The target was a DUF551 domain-containing protein, or possibly one domain of it.

Target sequence: MTPEQKIKHAIIIRAAEWEEKQPPLVTDENIDELYDELVLADEHWDALYELREGQVETNIPCECSRHYESKSVAAKMPDDSWVGWTYWFGGGKYGEPDAIDWMDETYDLECKEEEKMVIVREFTRTIETT

Starting design, a 79-residue minibinder: SPLVTAEQVQRMSGPGFQIPYARAMEVADIINKNEDLRRKFREASREIDELVRQGAPREEGLAVLMKLMRGVRAAKRAQ

In silico complex, binder last:
């Protein structure tokens, strides 16, 4: 699956969850047809808008716009791989940042996770007893 | 029951969702054609406001919204 197809797969699964339904079995052969059917039925919107924001922000450089704000985001896909894209937002109450074709400009990511120890300090005053 | 506005739909979707005004207008139109949905919208709005005041996890407010939107999509299919 391409990065865009992985996004479509995530939307199909999440749209089914919004409806409390079992998602269909998605394959490389049927992914585009299943997604197009979801869009034609106009049942993709809630899952699409939820996913577009991403799960995490990344430090990957992204384009700027005069009309919209942007940041690089990523989400974990149904196959446990990561996909990144530009989240366009803002433009005021009547803005349409989602009209930018963000799904065409998605890319695969590698994710390396490390655990690190940090010191966390919490202070309380000593209570005097008499 | 008072009519629901597109602004109210945008506000109830929460700070994490940026729903375009045109989509919010469509949702409001569907809700306003159905008295049961207008009542359910008001109930969902109150429930979400209470969850926010309590500092509940985002997932709880999202579940309320998901239930309302199932009703909205069902009404759209019937119209």
């Amino acid at each position: 699956m391409t990065p865009e197809q992985k996004i479509k797969h995530a939307i199909i699964i999440r749209a089914a969850e919004w409806e409390e339904k079992q998602p269909p079995l998605v394959t490389d052969e049927n992914i585009d047809e299943l997604y197009d059917e979801l869009v034609l039925a106009d049942e993709h919107w809630d899952a699409l808008y939820e996913l577009r924001e991403g799960q995490v922000e990344t430090n990957i450089p992204c384009e700027c716009s005069r009309h919209y704000e942007s940041k690089s985001v990523a989400a974990k896909m149904p196959d446990d791989s990561w996909v990144g894209w530009t989240y366009w937002f803002g433009g005021g109450k009547y803005g349409e940042p989602d009209a930018i074709d963000w799904m065409d400009e998605t890319y695969d990511l590698e994710c390396k996770e490390e655990e690190k120890m940090v010191i966390v300090r919490e202070f309380t005053r000593t209570i005097e007893t008499t | 029951s008072p009519l629901v506005t597109a602004e109210q739909v945008q506000r109830m979707s929460g700070p994490g969702f940026q729903i375009p005004y045109a989509r919010a207008m469509e949702v409001a139109d569907i809700i306003n054609k159905n008295e049961d949905l207008r009542r359910k919208f008001r109930e969902a709005s109150r429930e979400i406001d209470e969850l926010v005041r309590q500092g509940a996890p985002r997932e709880e407010g999202l579940a309320v919204l998901m239930k309302l939107m199932r009703g909205v999509r069902a009404a759209k299919r019937a119209q």

The site was mostly helical and strongly acidic. Target aromatics W18, W45 and Y49 lay among E19, E20, D42, E43, D46, E50 and E53, beside a loop carrying K93, Y94, E96 and D98. The binder met this surface with helix 1, the loop after it, helix 2 and a long face of helix 4. All structures and outcomes here were computed by a predictive model, and none came from an assay.

Step 1 made Y21L and M69N in the starting design. Binder Y21, in helix 2, had rested on target K93 and Y94, and M69, in helix 4, on target W18 and D46. Binding dropped sharply, per the model. No reliable pose emerged, so lost packing was a plausible cause that could not be assigned to either change.

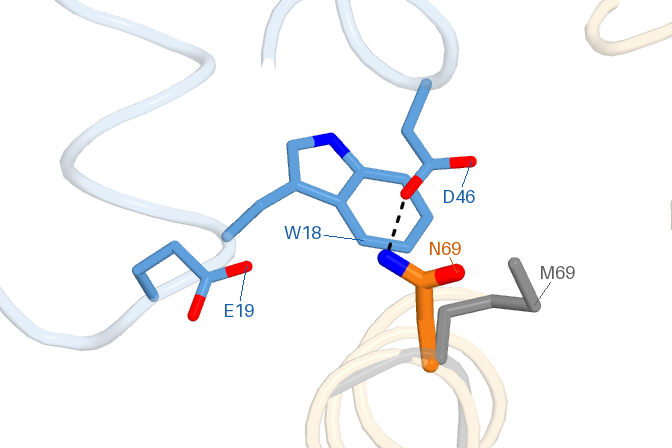
Binder change M69N near target W18, E19 and D46, with the old side chain gray, the new one orange and target residues blue. These views use one predicted model apiece and draw its polar contacts as dashes; the text counts only contacts that most of the models share.

Step 2 paired E7H with R73T. E7, in helix 1, had formed a salt bridge with target K93. R73, in helix 4, had bridged target E19 and D46 and hydrogen-bonded to the W18 backbone. Predicted binding deteriorated badly versus the current lead, and the binder's placement became uncertain. Threonine has neither the reach nor the charge of arginine, though either change could have mattered.

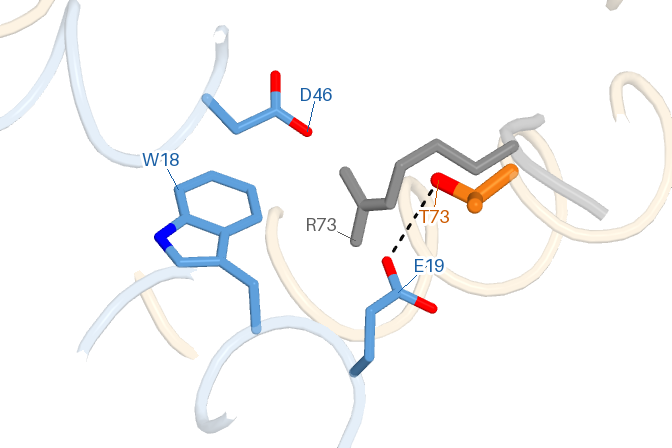
Binder change R73T near target W18, E19 and D46.

Step 3 combined F17S and M69H. Loop residue F17 had lain against target W18, Y49 and E50, and M69 against target W18 and D46. The binder showed a loss in computed affinity. S17 made a backbone hydrogen bond to target E53, H69 kept its packing and hydrogen-bonded to target D46, and binder R23 gained a salt bridge to target D42. These polar contacts apparently did not repay the loss of nonpolar surface.

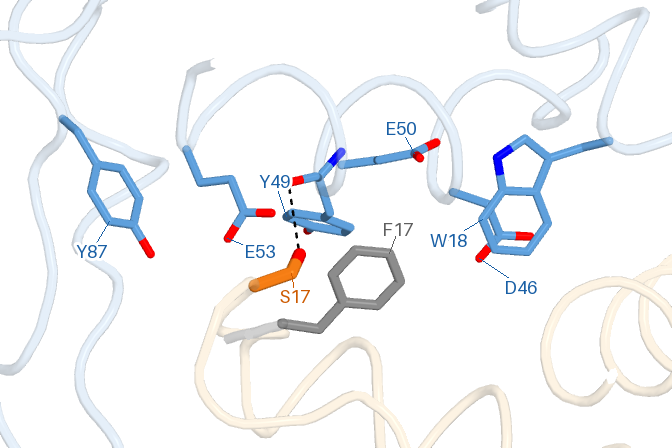
Binder change F17S among target W18, Y49, E50 and E53.

Step 4 introduced E7I and R23Q. E7 had paired with target K93, and R23, in helix 2, had leaned on target W45. Predicted affinity was flagged as far down, with no dependable complex to inspect. Removing an ion pair, along with a positive charge near an acidic surface, may have been responsible.

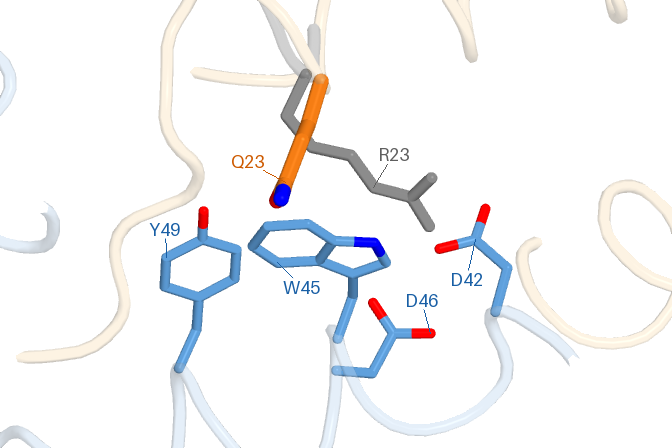
Binder change R23Q, overlaid on the earlier pose, with target D42, W45, D46 and Y49.

Step 5 made E7D and R23V, altering the same contacts with target K93 and W45. The binder was expected to grip far more loosely than the current lead, and its position was unresolved. Aspartate kept the charge at position 7, so its shorter reach or the small valine at 23 seemed the likely fault.

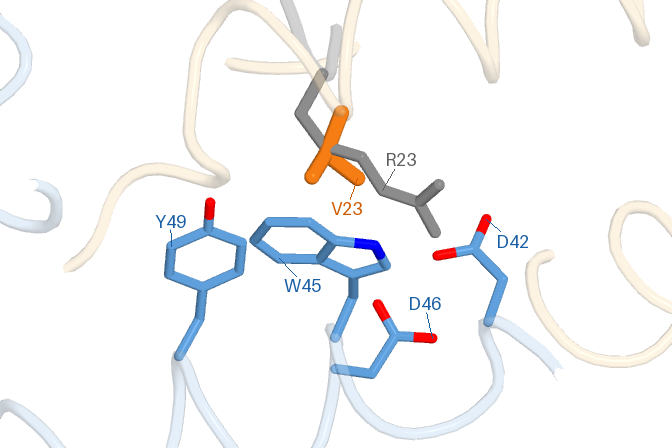
Binder change R23V, overlaid on the earlier pose, with target D42, W45, D46 and Y49.

Step 6 put R70S and R73Y into helix 4. Both arginines had hydrogen-bonded to the target W18 backbone, with R70 bridging target E20 and R73 bridging target E19 and D46. The design became a much weaker binder in the model and had no settled pose. Neutral side chains probably left this cluster of carboxylates short of partners.

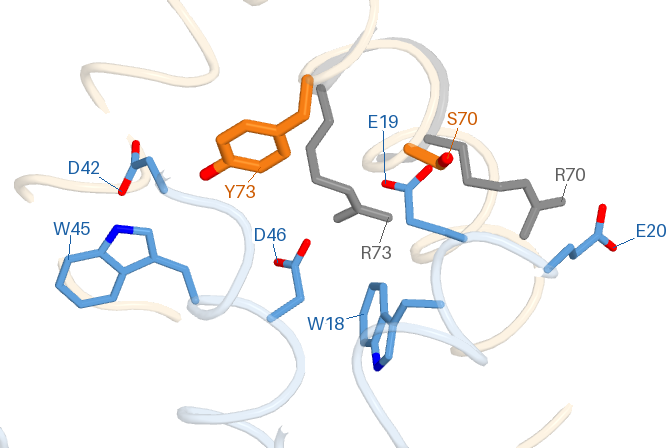
Binder changes R70S and R73Y, overlaid on the earlier pose, with target W18, E19, E20 and D46.

Step 7 tried Y21F and R23Y. Y21 had touched target K93 and Y94, and R23 target W45. Binding rose, per the model, and this design became the current lead. F21 stayed on target K93, while Y23 lay against target W45 and Y49 and hydrogen-bonded to D46. Binder G16 and F17 gained backbone hydrogen bonds to target E53, and Q18 to target R52, although binder E7, L65 and M69 lost some packing. Tyrosine seemed suited to a patch mixing rings with a carboxylate, but the two changes shared the credit.

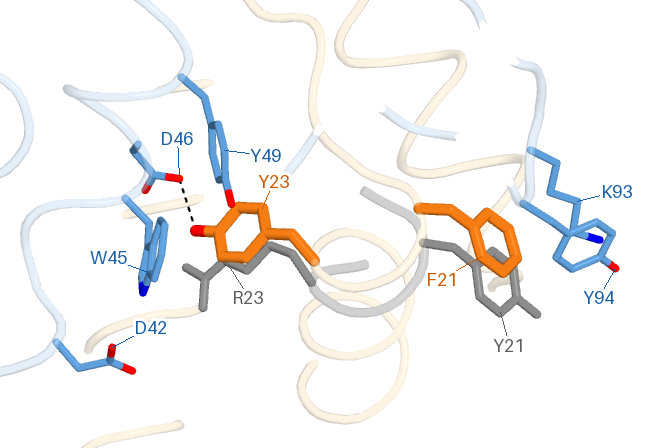
Binder changes R23Y and Y21F with target W45, D46, Y49, K93 and Y94.

Step 8 added Q18R and F21E to that lead. Loop residue Q18 had touched target E53 and made backbone hydrogen bonds to R52 and E53, and F21 had rested on target K93. Predicted binding held about steady, and neither change was kept. R18 retained the backbone bond to target E53, E21 only grazed target E96, and binder E7 lost its salt bridge. A ring at 21 looked dispensable, unless R18 masked the cost.

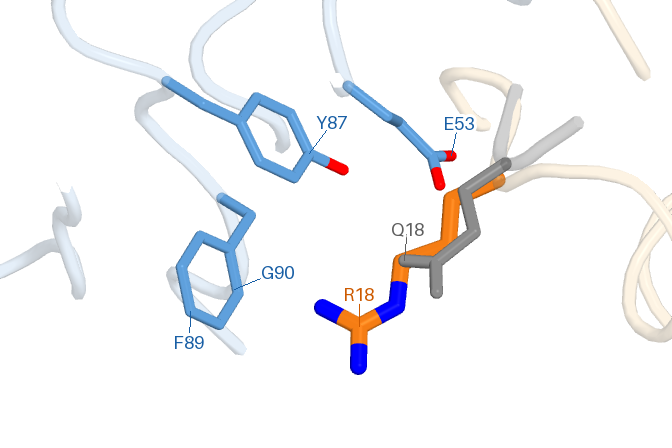
Binder change Q18R near target E53, Y87, F89 and G90.

Step 9 combined Y23F and K76M. Y23 had contacted target W45, Y49 and D46, and K76, in helix 4, had paired with target D42. The binder showed a large loss in computed affinity and could not be placed reliably. Each change kept similar bulk but removed a polar tip, suggesting that at least one of the bonds to these aspartates mattered.

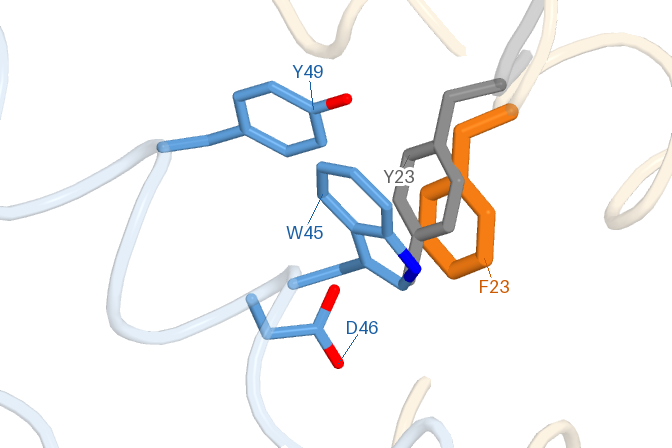
Binder change Y23F, overlaid on the earlier pose, with target W45, D46 and Y49.

Step 10 made F21Q and R73Y. F21 had sat against target K93, and R73 had engaged target W18, E19 and D46. Modelled affinity fell steeply, leaving no trustworthy pose. Since position 21 had accepted a polar residue in step 8, losing R73 was the likelier cause.

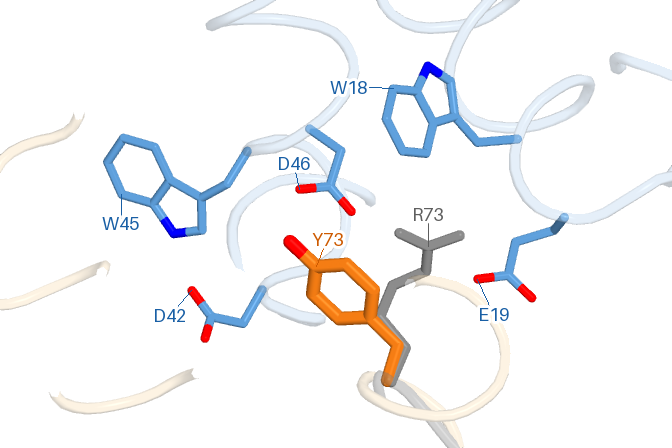
Binder change R73Y, overlaid on the earlier pose, with target W18, E19 and D46.

Step 11 changed the loop with Q18E and P20A. Q18 had contacted target R52 and E53, and P20 had nestled against target Y49, E96 and D98. The predicted grip was far looser than the current lead's, and the arrangement was uncertain. The acidic site may have repelled glutamate, while alanine would offer less packing and rigidity than proline.

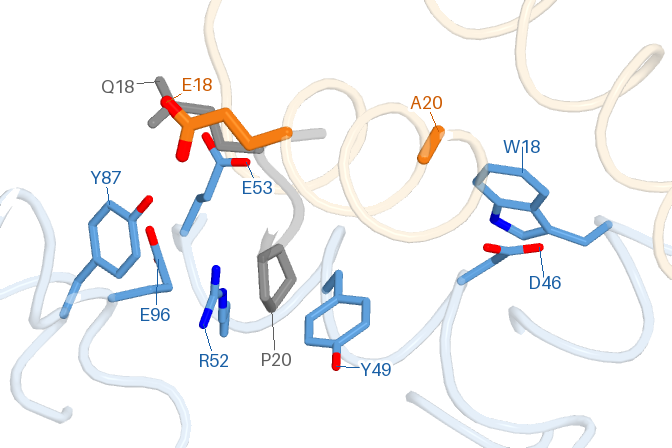
Binder changes Q18E and P20A, overlaid on the earlier pose, with target Y49, R52, E53 and E96.

Step 12 introduced L62N and R77A in helix 4. L62 had lain on target W18, and R77 had bridged target E19 and E43. The design became a much weaker binder by prediction. N62 hydrogen-bonded to target E50 instead, A77 made no lasting contact, and the binder loop lost some packing. New contacts elsewhere, including a bridge from binder R58 to target E53, apparently could not make up for these losses.

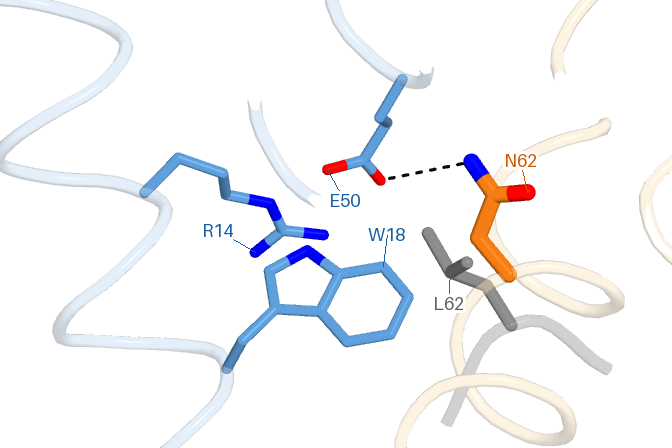
Binder change L62N near target R14, W18 and E50.

Step 13 tried Q18R and I19M in the loop. Q18 had contacted target R52 and E53, and I19 had touched target Y49. Modelled binding rose, and both changes were carried into the current lead. R18 kept a backbone bond to target E53 and formed a salt bridge with E96, while M19 had no persistent target contact. Binder Y23 gained packing on target D46, and L65 on target W18, as binder G16 and F17 lost their backbone bonds to target E53. The new ion pair was a plausible reason, but Q18R had brought neither that bridge nor a gain in step 8, so its neighbours probably mattered too.

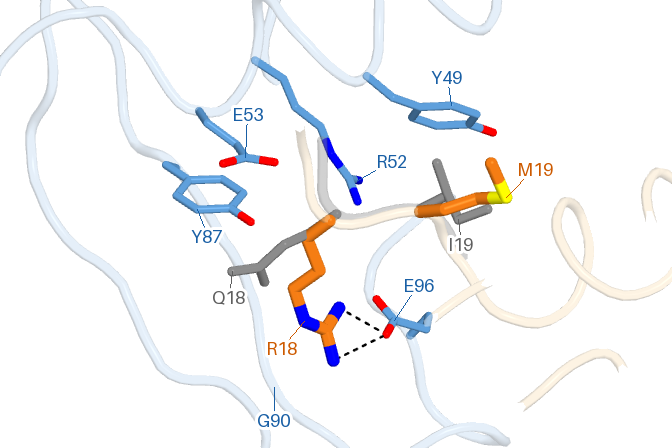
Binder changes Q18R and I19M with target Y49, R52, E53 and E96.

Step 14 paired F21L with R70E. F21 had touched target K93, while R70 had lain along target W18, E19 and E20 and bridged the last. Computed binding deteriorated severely versus the current lead, with no clear binding mode. Reversing a charge beside target glutamates was the more obvious liability, although it was not tested alone.

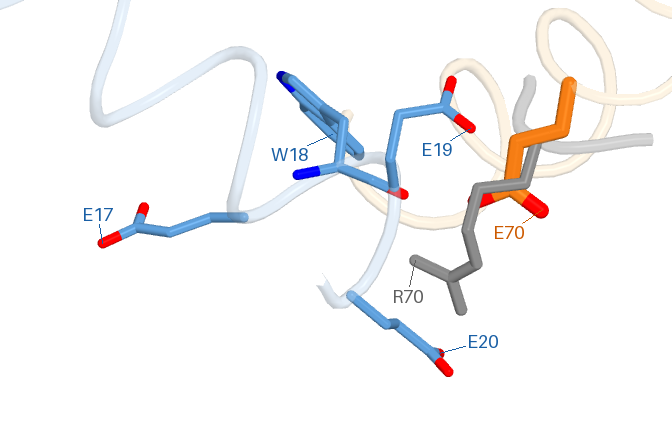
Binder change R70E near target E17, W18, E19 and E20.

Step 15 combined R18L and Y23T. R18 had bridged target E96, and Y23 had covered target W45, D46 and Y49. The binder showed a large loss in predicted affinity, and no firm pose remained. Leucine cannot form an ion pair and threonine was probably too short to span the patch, so both may have contributed.

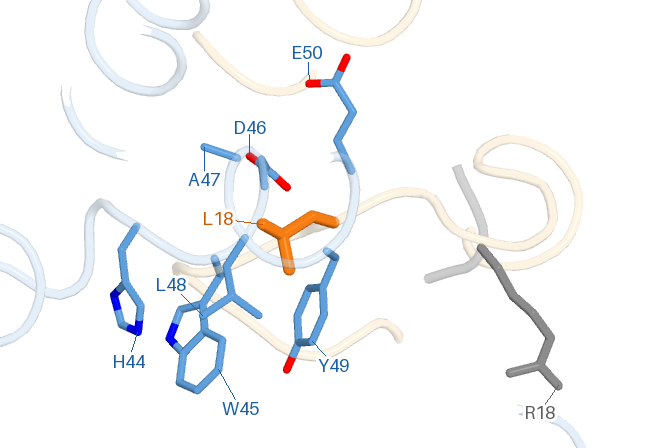
Binder change R18L, overlaid on the earlier pose, with target residues H44 through E50.

Step 16 made F17N and M69N. Both original residues had pressed on target W18, with F17 also meeting target Y49 and E50. Computed affinity was flagged as sharply down, and the complex was poorly defined. As in step 3, polar replacements likely removed useful hydrophobic cover from the tryptophan.

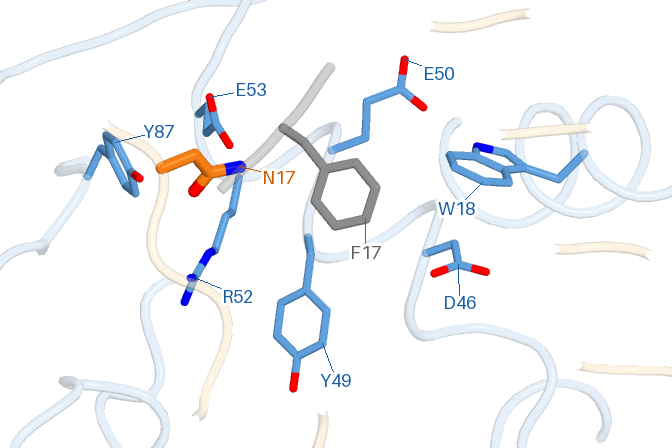
Binder change F17N, overlaid on the earlier pose, with target W18, Y49 and E50.

Step 17 introduced G16Y and Y23R. G16, at the end of helix 1, had no stable target contact, while Y23 had lain on target W45 and Y49 and hydrogen-bonded to D46. The binder was predicted to grip about as tightly as the current lead, which was retained. Y16 found no steady partner either. R23 rested on the same target rings and formed a salt bridge with D46, while some helix 4 contacts shifted. Arginine appeared able to stand in for tyrosine in this background, unlike in the starting design, where it had not engaged target D46.

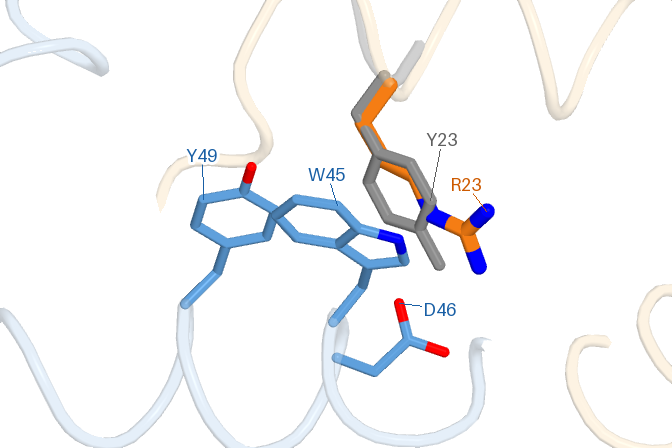
Binder change Y23R near target W45, D46 and Y49.

Step 18 made R73I and R77F. R73 had held target W18 and bridged E19 and D46, and R77 had bridged target E43. The design became a far weaker binder in the model, without a credible pose. Hydrophobic side chains presumably could not replace the ion pairs along this acidic stretch.

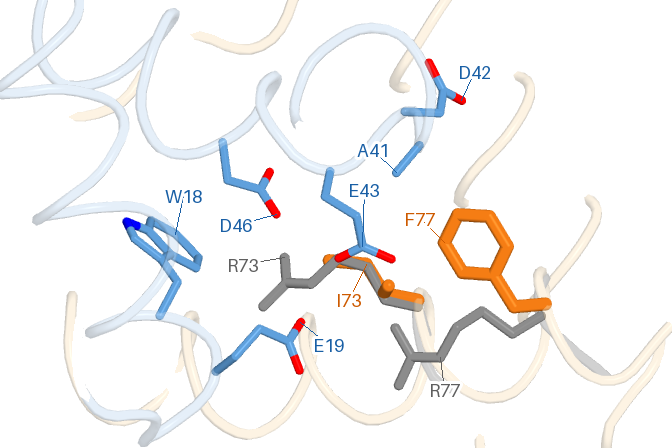
Binder changes R73I and R77F, overlaid on the earlier pose, with target W18, E19, E43 and D46.

The best design overall was the lead from step 13, carrying Q18R, I19M, Y21F and R23Y. It was predicted to bind far better than the starting design, and its interface was modelled with confidence.

Final sequence: SPLVTAEQVQRMSGPGFRMPFAYAMEVADIINKNEDLRRKFREASREIDELVRQGAPREEGLAVLMKLMRGVRAAKRAQ

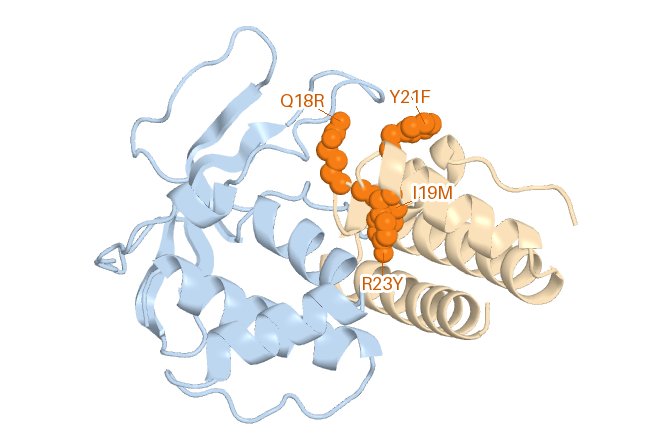
The whole final complex, with the target pale blue, the binder pale orange and side chains that differ from the start as orange spheres.

The predictions favored a binder that covered the target's aromatics and set positive charges against the acids around them. Because changes always came in pairs, the needs of individual positions remained inferences. Nonpolar binder residues F17, L62, L65, M66 and M69 surrounded target W18, and binder P20 sat against target Y49 and D98. Long basic side chains suited the end of helix 4, where R70 met target E20, R73 met target E19 and D46, K76 met target D42, and R77 met target E43.

At binder position 23, the predictions favored a side chain that could lie on target W45 and Y49 while bonding to D46, meaning tyrosine or, in one background, arginine. At binder position 18, arginine reaching target E96 was favored alongside M19. Binder E7 and F21 contacted target K93, but those contacts looked more negotiable. The changes to avoid, by prediction, were polar replacements in the packing around target W18, neutral or acidic replacements for the helix 4 charges, glutamate at binder 18 together with loss of P20, and short or purely nonpolar side chains at binder 23.